Mutating a minibinder against DprA-like DNA processing chain A

Target, DprA-like DNA processing chain A: MKAQDAELAAWLKTNPAFVLGVTGSRGWTRRSSVWVPLTRMLRHHRRLVVRNGKARRGADRHVSDWAERFPDHLVLEDPHPADWGRHGNQAGFLRNQEMVDAGMDALMAWALPCEKKAPWCPPGEHPTHGTFDCVEKARAAGIPIHFSPEGMSW

Starting binder, 90 residues: MSEKRKKLEKIQKIISKLKPEENPDFAVLLAAIGLLILQYPNMTEDEVDEFFDIMKEQLDEIKADKKIKEKDKKKVDEVEKIMKEFLSEK

The predicted pose of the binder on its target:
Amino acid sequence: MKAQDAELAAWLKTNPAFVLGVTGSRGWTRRSSVWVPLTRMLRHHRRLVVRNGKARRGADRHVSDWAERFPDHLVLEDPHPADWGRHGNQAGFLRNQEMVDAGMDALMAWALPCEKKAPWCPPGEHPTHGTFDCVEKARAAGIPIHFSPEGMSW
Amino acid sequence: MSEKRKKLEKIQKIISKLKPEENPDFAVLLAAIGLLILQYPNMTEDEVDEFFDIMKEQLDEIKADKKIKEKDKKKVDEVEKIMKEFLSEK
């Protein structure tokens, strides 16, 4: 168990909280479309852990900016940055599995359509691959998925 | 614009007097109005309405709490009045 996971487990013992994973496209620009539903989740659940892959821009960045506005006893960000130095091209997918394996009560997604043509693209319209991968892993684990109305859902 | 923003700032000032640092119910209100003020120029009508719905639900819950001080209940009522004025300008 990493020190981060042990620290979170200790925090949760004294601060029971809804563990919300977040994922979304790096091209997601509208901050309010991230901040509004997060505030609704906080209102409903009273205390959140937000598990965030920590991309430097897009939905992940908007989540971090949101979480910073609250004291830790209301919103605690659980960062899972990808280790690009160690894992190269697979870092994001491994990070997504790590987030899902740590357990979450739901995943919230802000997904833009993919405009790439890669050999592993599913047929038809699909979301950007990092977000698609995270949603598919969460779905396989039985985790409920909430899609932004302004993005793709699948 | 100037009049709608003044209403948001007035709401924020009143909420700040509820000592949100000491009460989680009021802290959520202070955070919500702060987020709304920061984002208002770039929000859709539906997004503004949703923030106001979140705040209204929280205020209703606070008002239902029999432990609320009378002076704080008056502040909550004033916030709700200004929120109605804000929404009715559309």
């Amino acid at each position: 168990m990493k020190a981060q996971d042990a620290e979170l487990a200790a925090w949760l013992k004294t601060n029971p909280a809804f563990v919300l994973g977040v994922t979304g496209s790096r091209g997601w620009t509208r901050r309010s479309s991230v901040w509004v539903p997060l505030t609704r989740m906080l209102r409903h659940h009273r205390r959140l852990v937000v598990r965030n892959g920590k991309a430097r821009r897009g939905a992940d960045r908007h989540v971090s900016d949101w979480a910073e506005r609250f004291p830790d006893h209301l919103v605690l960000e659980d960062p899972h940055p990808a280790d690009w130095g160690r894992h190269g091209n697979q870092a994001g997918f491994l990070r997504n599995q790590e987030m899902v394996d740590a357990g979450m009560d739901a995943l919230m997604a802000w997904a833009l359509p993919c405009e790439k043509k890669a050999p592993w693209c599913p047929p038809g319209e699909h979301p950007t691959h990092g977000t698609f991968d995270c949603v598919e892993k969460a779905r396989a684990a039985g985790i409920p998925i909430h899609f932004s109305p302004e993005g793709m859902s699948w | 614009m100037s009049e709608k923003r003044k209403k948001l700032e007035k709401i924020q000032k009143i909420i700040s007097k509820l000592k949100p640092e000491e009460n989680p119910d009021f802290a959520v209100l202070l955070a919500a109005i702060g987020l709304l003020i920061l984002q208002y120029p770039n929000m859709t009508e539906d997004e503004v309405d949703e923030f106001f719905d979140i705040m209204k639900e929280q205020l209703d819950e606070i008002k239902a709490d029999k432990k609320i001080k009378e002076k704080d209940k008056k502040k909550v009522d004033e916030v709700e009045k200004i929120m109605k004025e804000f929404l009715s300008e559309k």

Every structure and effect described here is predicted, and none rests on a binding measurement.

1. What do A27F in helix 2 and E47Y in helix 3 do to the starting binder? Computed binding goes down sharply. A27 only grazes target L74, whereas F27 packs against F70, P71 and L74. Y47 hydrogen-bonds to target E150 but gives up the glutamate's salt bridge to R30 and hydrogen bond to S32. The binder's F51 also leaves target T39, so the added bulk may disturb the fit elsewhere.

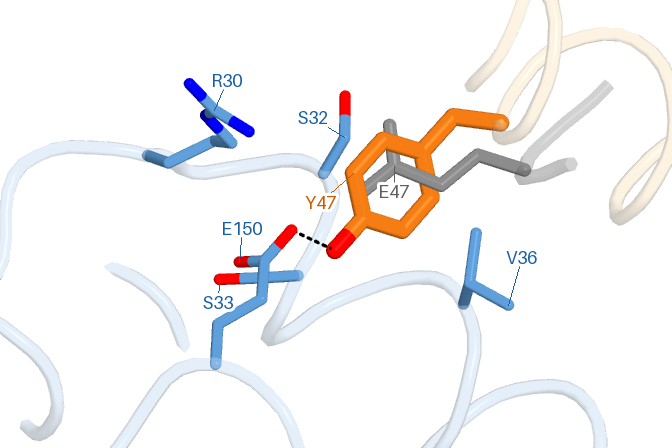
E47Y near target R30, S32, V36 and E150, with the old side chain gray, the new one orange and target residues blue. The close-ups each come from a single predicted structure, whose polar contacts are dashed; the description keeps to bonds found in a majority of the models.

2. How does the starting binder respond to M43F, in a loop, with E57D in helix 3? The modelled interface deteriorates greatly. F43 rests on target S32, which methionine hardly reached. E57 has a salt bridge to target R40 and a backbone hydrogen bond with R43; D57 keeps neither. Aspartate may be too short, though this pair cannot separate the two effects.

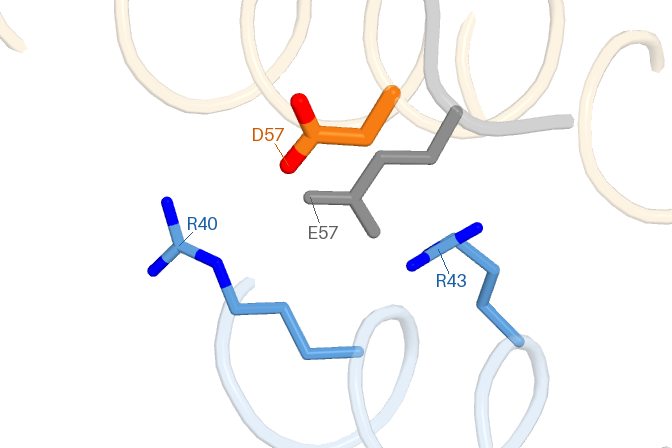
E57D beside target R40 and R43.

3. What follows from L35F in helix 2 with E61Q in helix 3? The pair is predicted to be strongly deleterious. Like leucine, F35 lies against target W35, W66 and R69. Uncharged Q61 trades salt bridges with target R43 and R46 for a hydrogen bond to R43. Either ring size or lost charge could contribute.

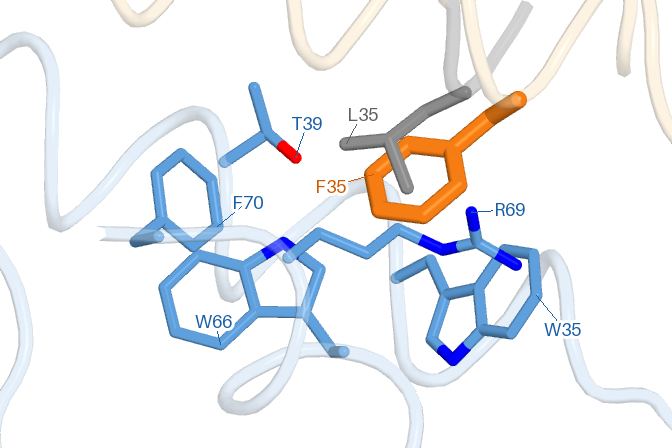
L35F with target W35, W66, R69 and F70.

4. What about E57Y alone? This variant is expected to be a far weaker binder. It has no reliable placement on the target, so its contacts cannot be read. Tyrosine is bulky and uncharged, and presumably cannot replace an acid that pairs with target R40.

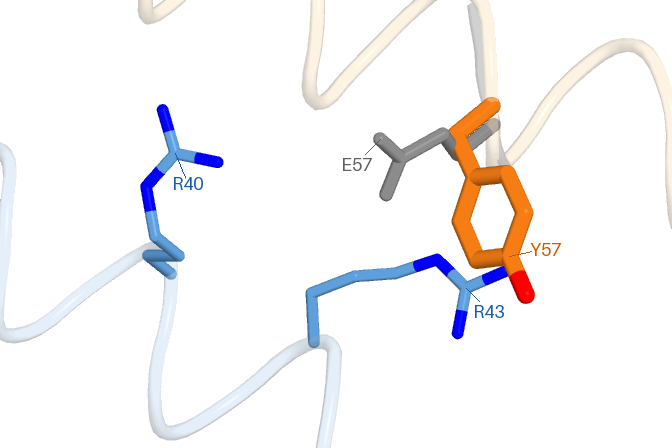
E57Y with target R40 and R43.

5. How do L38D in helix 2 and I54Q in helix 3 fare? They are computed to be highly unfavorable. D38 exchanges packing on target W35 for a salt bridge to R69. Q54 hydrogen-bonds to the backbone of target V36 and still touches R40, but loses isoleucine's packing on T39 and R43. The binder's E57 also loses its bonds. New polar contacts seem poor compensation for this hydrophobic packing.

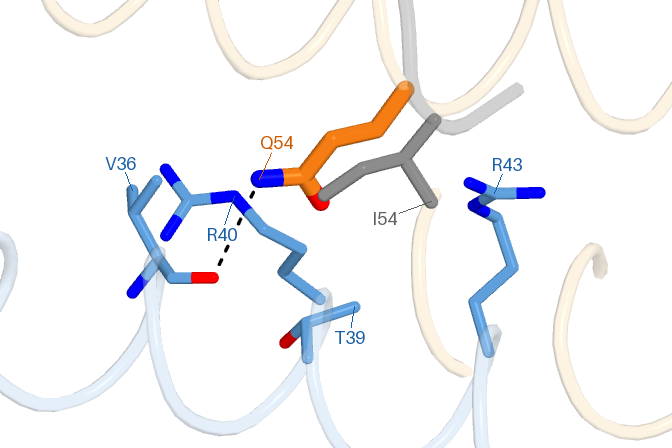
I54Q among target V36, T39, R40 and R43.

6. What happens with A31G in helix 2? Computed binding goes up substantially, and this becomes the best design so far. Alanine packs on target F70, while glycine only skims F70 and R69. Elsewhere, binder A27 gains contact with target P71, and binder Q39 hydrogen-bonds to target R31, although binder N42 loses its backbone bond to R30. Glycine usually destabilizes helices, but removing the methyl group may let this one settle better against the target.

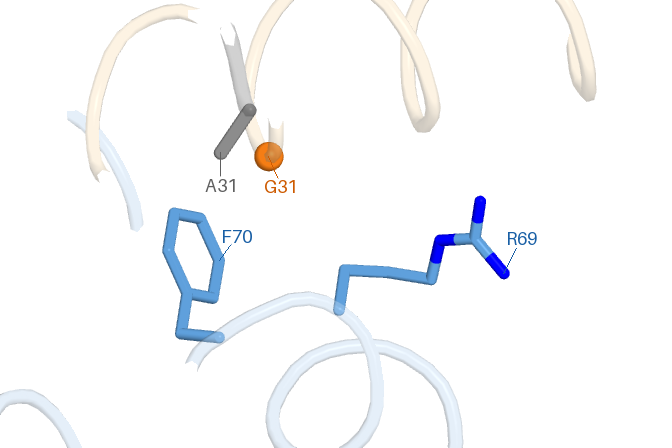
A31G facing target R69 and F70.

7. With G31 carried forward, what do D25S in helix 2 and E47K do? The variant is expected to be a much weaker binder, and it cannot be placed on the target with confidence. D25 had only a marginal contact with target R46. Lysine reverses the charge that paired with target R30, so repulsion is plausible but unconfirmed.

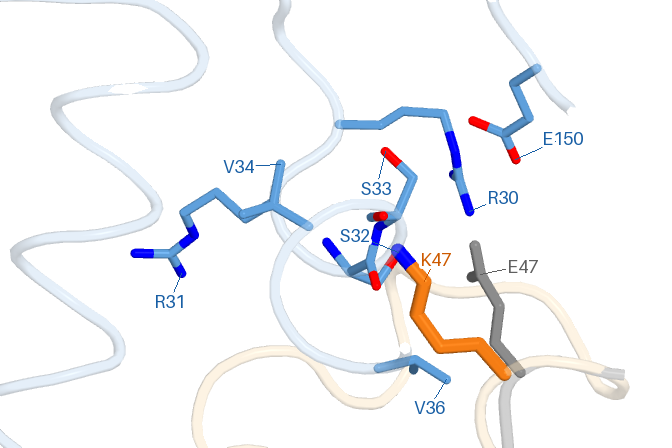
E47K laid onto the earlier design's pose, near target R30, S32, V36 and E150.

8. How does D25A with I54M compare with the best design so far? The modelled interface deteriorates markedly. A25 makes no lasting contact. M54 retains target T39 and R43 but loses R40, and binder E57 loses its salt bridge to R40 too. Branched isoleucine may support this region better than flexible methionine, although removing the acid at 25 could also matter.

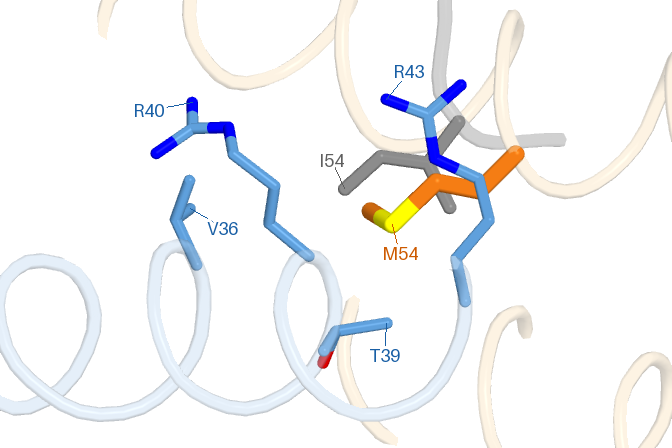
I54M with target V36, T39, R40 and R43.

9. What results from L35F together with Q58W in helix 3? The combination is computed to be very unfavorable. F35 keeps leucine's partners, while W58 packs on target R43 without glutamine's hydrogen bond. The binder shifts, taking its A27 off target P71 and its L38 off target W35. The larger rings may be hard to accommodate in the earlier position.

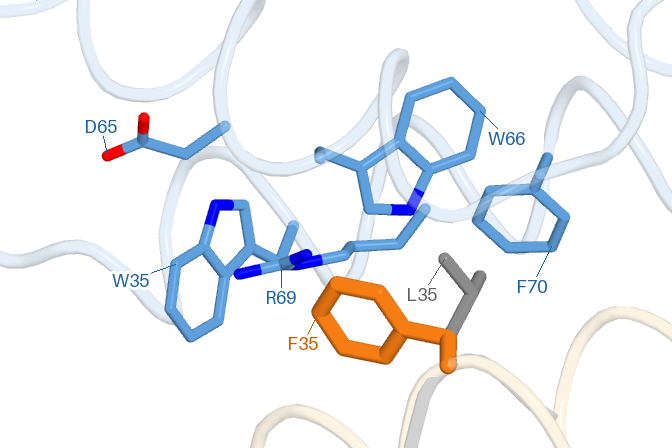
L35F near target W35, W66, R69 and F70, with the old binder laid onto the new pose.

10. What does E57D do by itself? Computed binding goes down steeply. In the best design so far, E57 forms salt bridges with target R40 and R43, plus a backbone hydrogen bond with R43. D57 merely rests against R43. The charge is unchanged and the side chain is one methylene shorter, which suggests that reach matters here.

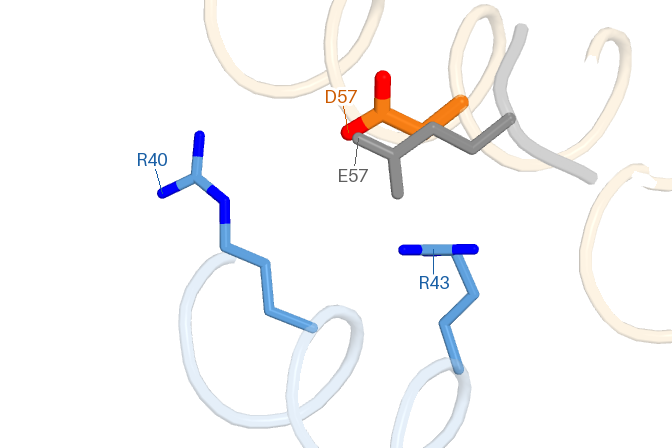
E57D alongside target R40 and R43.

11. What is the effect of V28F in helix 2 with F51M in helix 3? The pair is predicted to be beneficial, giving a new best design so far. V28 scarcely reaches the target, whereas F28 packs against T39, L42, R43 and F70. M51 keeps target V36 and T39 but lets go of W35. The ring at 28 probably fills unused hydrophobic space, though neither mutation is tested alone.

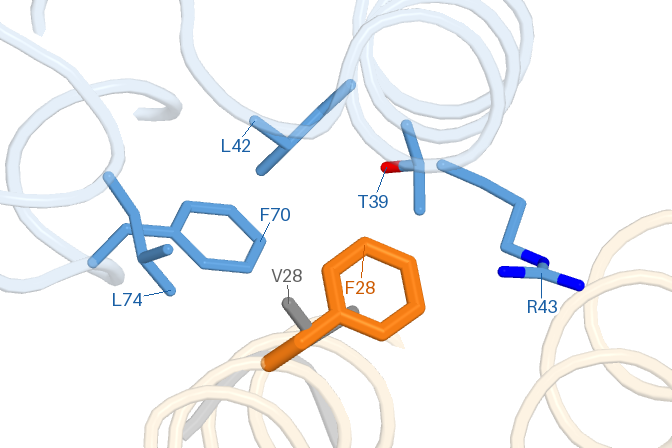
V28F among target T39, L42, R43, F70 and L74.

12. Starting from the design with F28, G31 and M51, how do G31E and L35F perform? The modelled interface deteriorates. E31 packs on target R69 and F70 and forms a salt bridge with R69, while F35 again finds no new partner. Binder A27 loses target P71, and binder L38 loses R69. A side chain at 31 may hold the helix away, but F35 could share the blame.

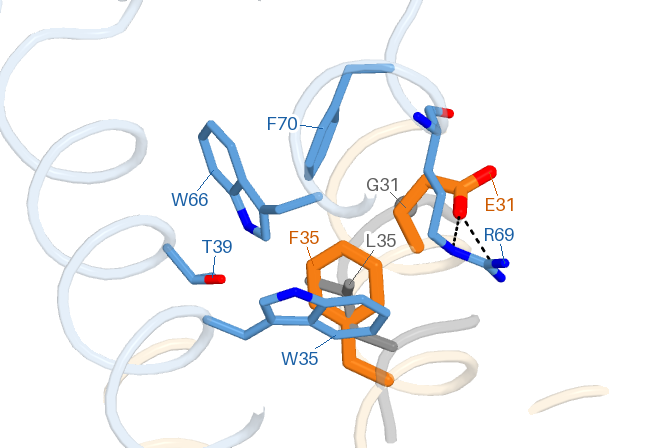
L35F and G31E with target W35, W66, R69 and F70.

13. What does E47V change? It is predicted to be neutral, and E47 stays. Valine retains only packing on target S32, giving up the R30 salt bridge, the S32 hydrogen bond and contact with V36. It also removes a negative charge near target E150, which may offset those losses.

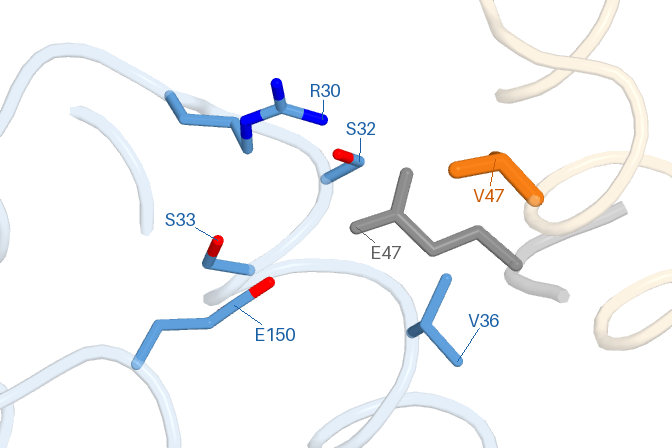
E47V near target R30, S32, V36 and E150.

14. How does the charge reversal E61K turn out? Computed binding is essentially unchanged, and the mutation is not kept. Salt bridges to target R43 and R46 disappear, and K61 lies against R46 despite their like charges. The contacts do not explain this tolerance. It does suggest that the lost charge at 61 was not the main problem in variant 3.

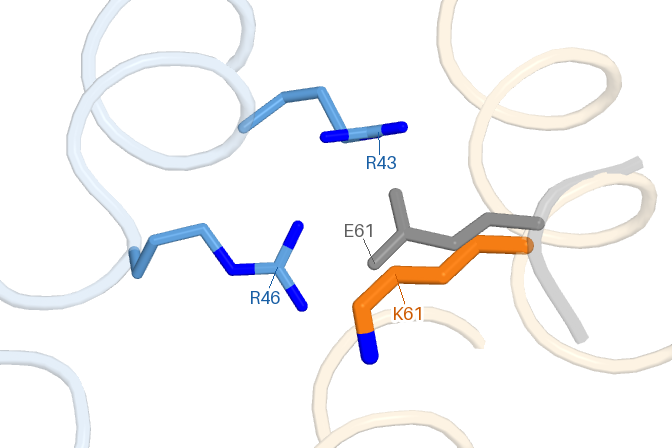
E61K beside target R43 and R46.

15. What comes of G31I with Q39R, both in helix 2? This variant is expected to be a far weaker binder. I31 packs on target R69 and F70, while binder A27 loses P71 and binder L35 loses W66. The binder's R39 keeps glutamine's packing on target R31 and W35 but brings a positive charge next to R31. Crowding and repulsion are both plausible causes.

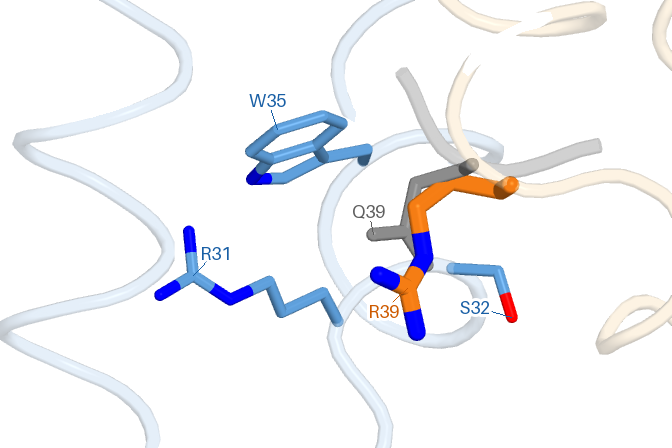
Q39R with target R31, S32 and W35.

16. What do M51I and Q58E do together? They are predicted to be neutral and are not adopted. I51 covers target V36 and T39, just as methionine does. Q58 hardly meets target R43, whereas E58 forms salt bridges with R43 and R46. Binder E61 loses R46, however, so the acids may simply be trading a partner.

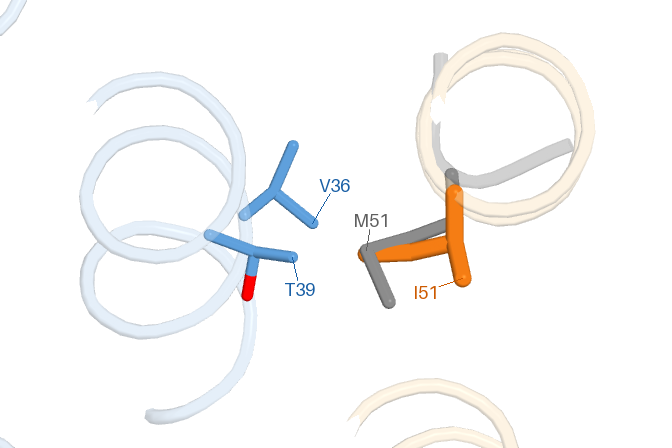
M51I against target V36 and T39.

The best design overall is variant 11, carrying V28F, A31G and F51M. It is expected to be a much stronger binder than the starting design, and its interface is modelled with confidence.

Final sequence: MSEKRKKLEKIQKIISKLKPEENPDFAFLLGAIGLLILQYPNMTEDEVDEMFDIMKEQLDEIKADKKIKEKDKKKVDEVEKIMKEFLSEK

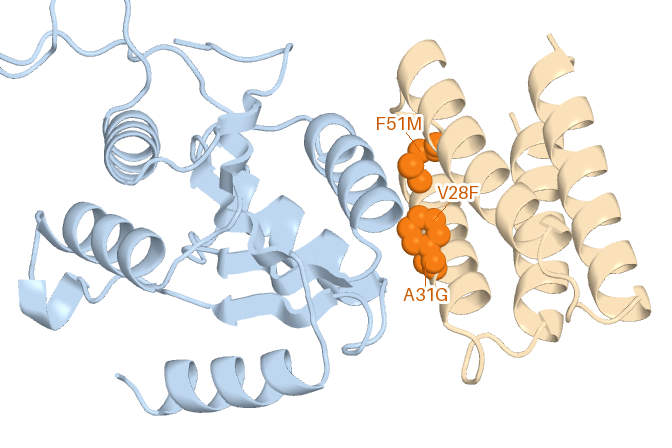
The final complex, with the target pale blue, the binder pale orange and side chains that differ from the start shown as orange spheres.

For this target, the predictions favor hydrophobic packing from two helices, supported by acids that reach its arginines. In helix 2, they favor glycine at 31 opposite target F70, and leucines at 35 and 38 against target W35 and R69. Phenylalanine at 28 fills the space by target L42 and F70, though its benefit is seen only together with M51. Glutamine at 39 covers target R31 and W35.

In helix 3, the favored pattern is methionine or isoleucine at 51 over target V36 and T39, isoleucine at 54, and a full-length glutamate at 57 for target R40 and R43. Binder E50 also pairs with R40 but is untested. The salt bridges at 47 and 61 appear dispensable, since valine and lysine, respectively, leave computed binding about level.

The clearest mutations to avoid are E57D and E57Y. Larger residues at 31, phenylalanine at 35, polar replacements at 38 or 54, and positive charges at 39 or 47 also accompany predicted losses, but only in paired mutations, so those warnings are less certain.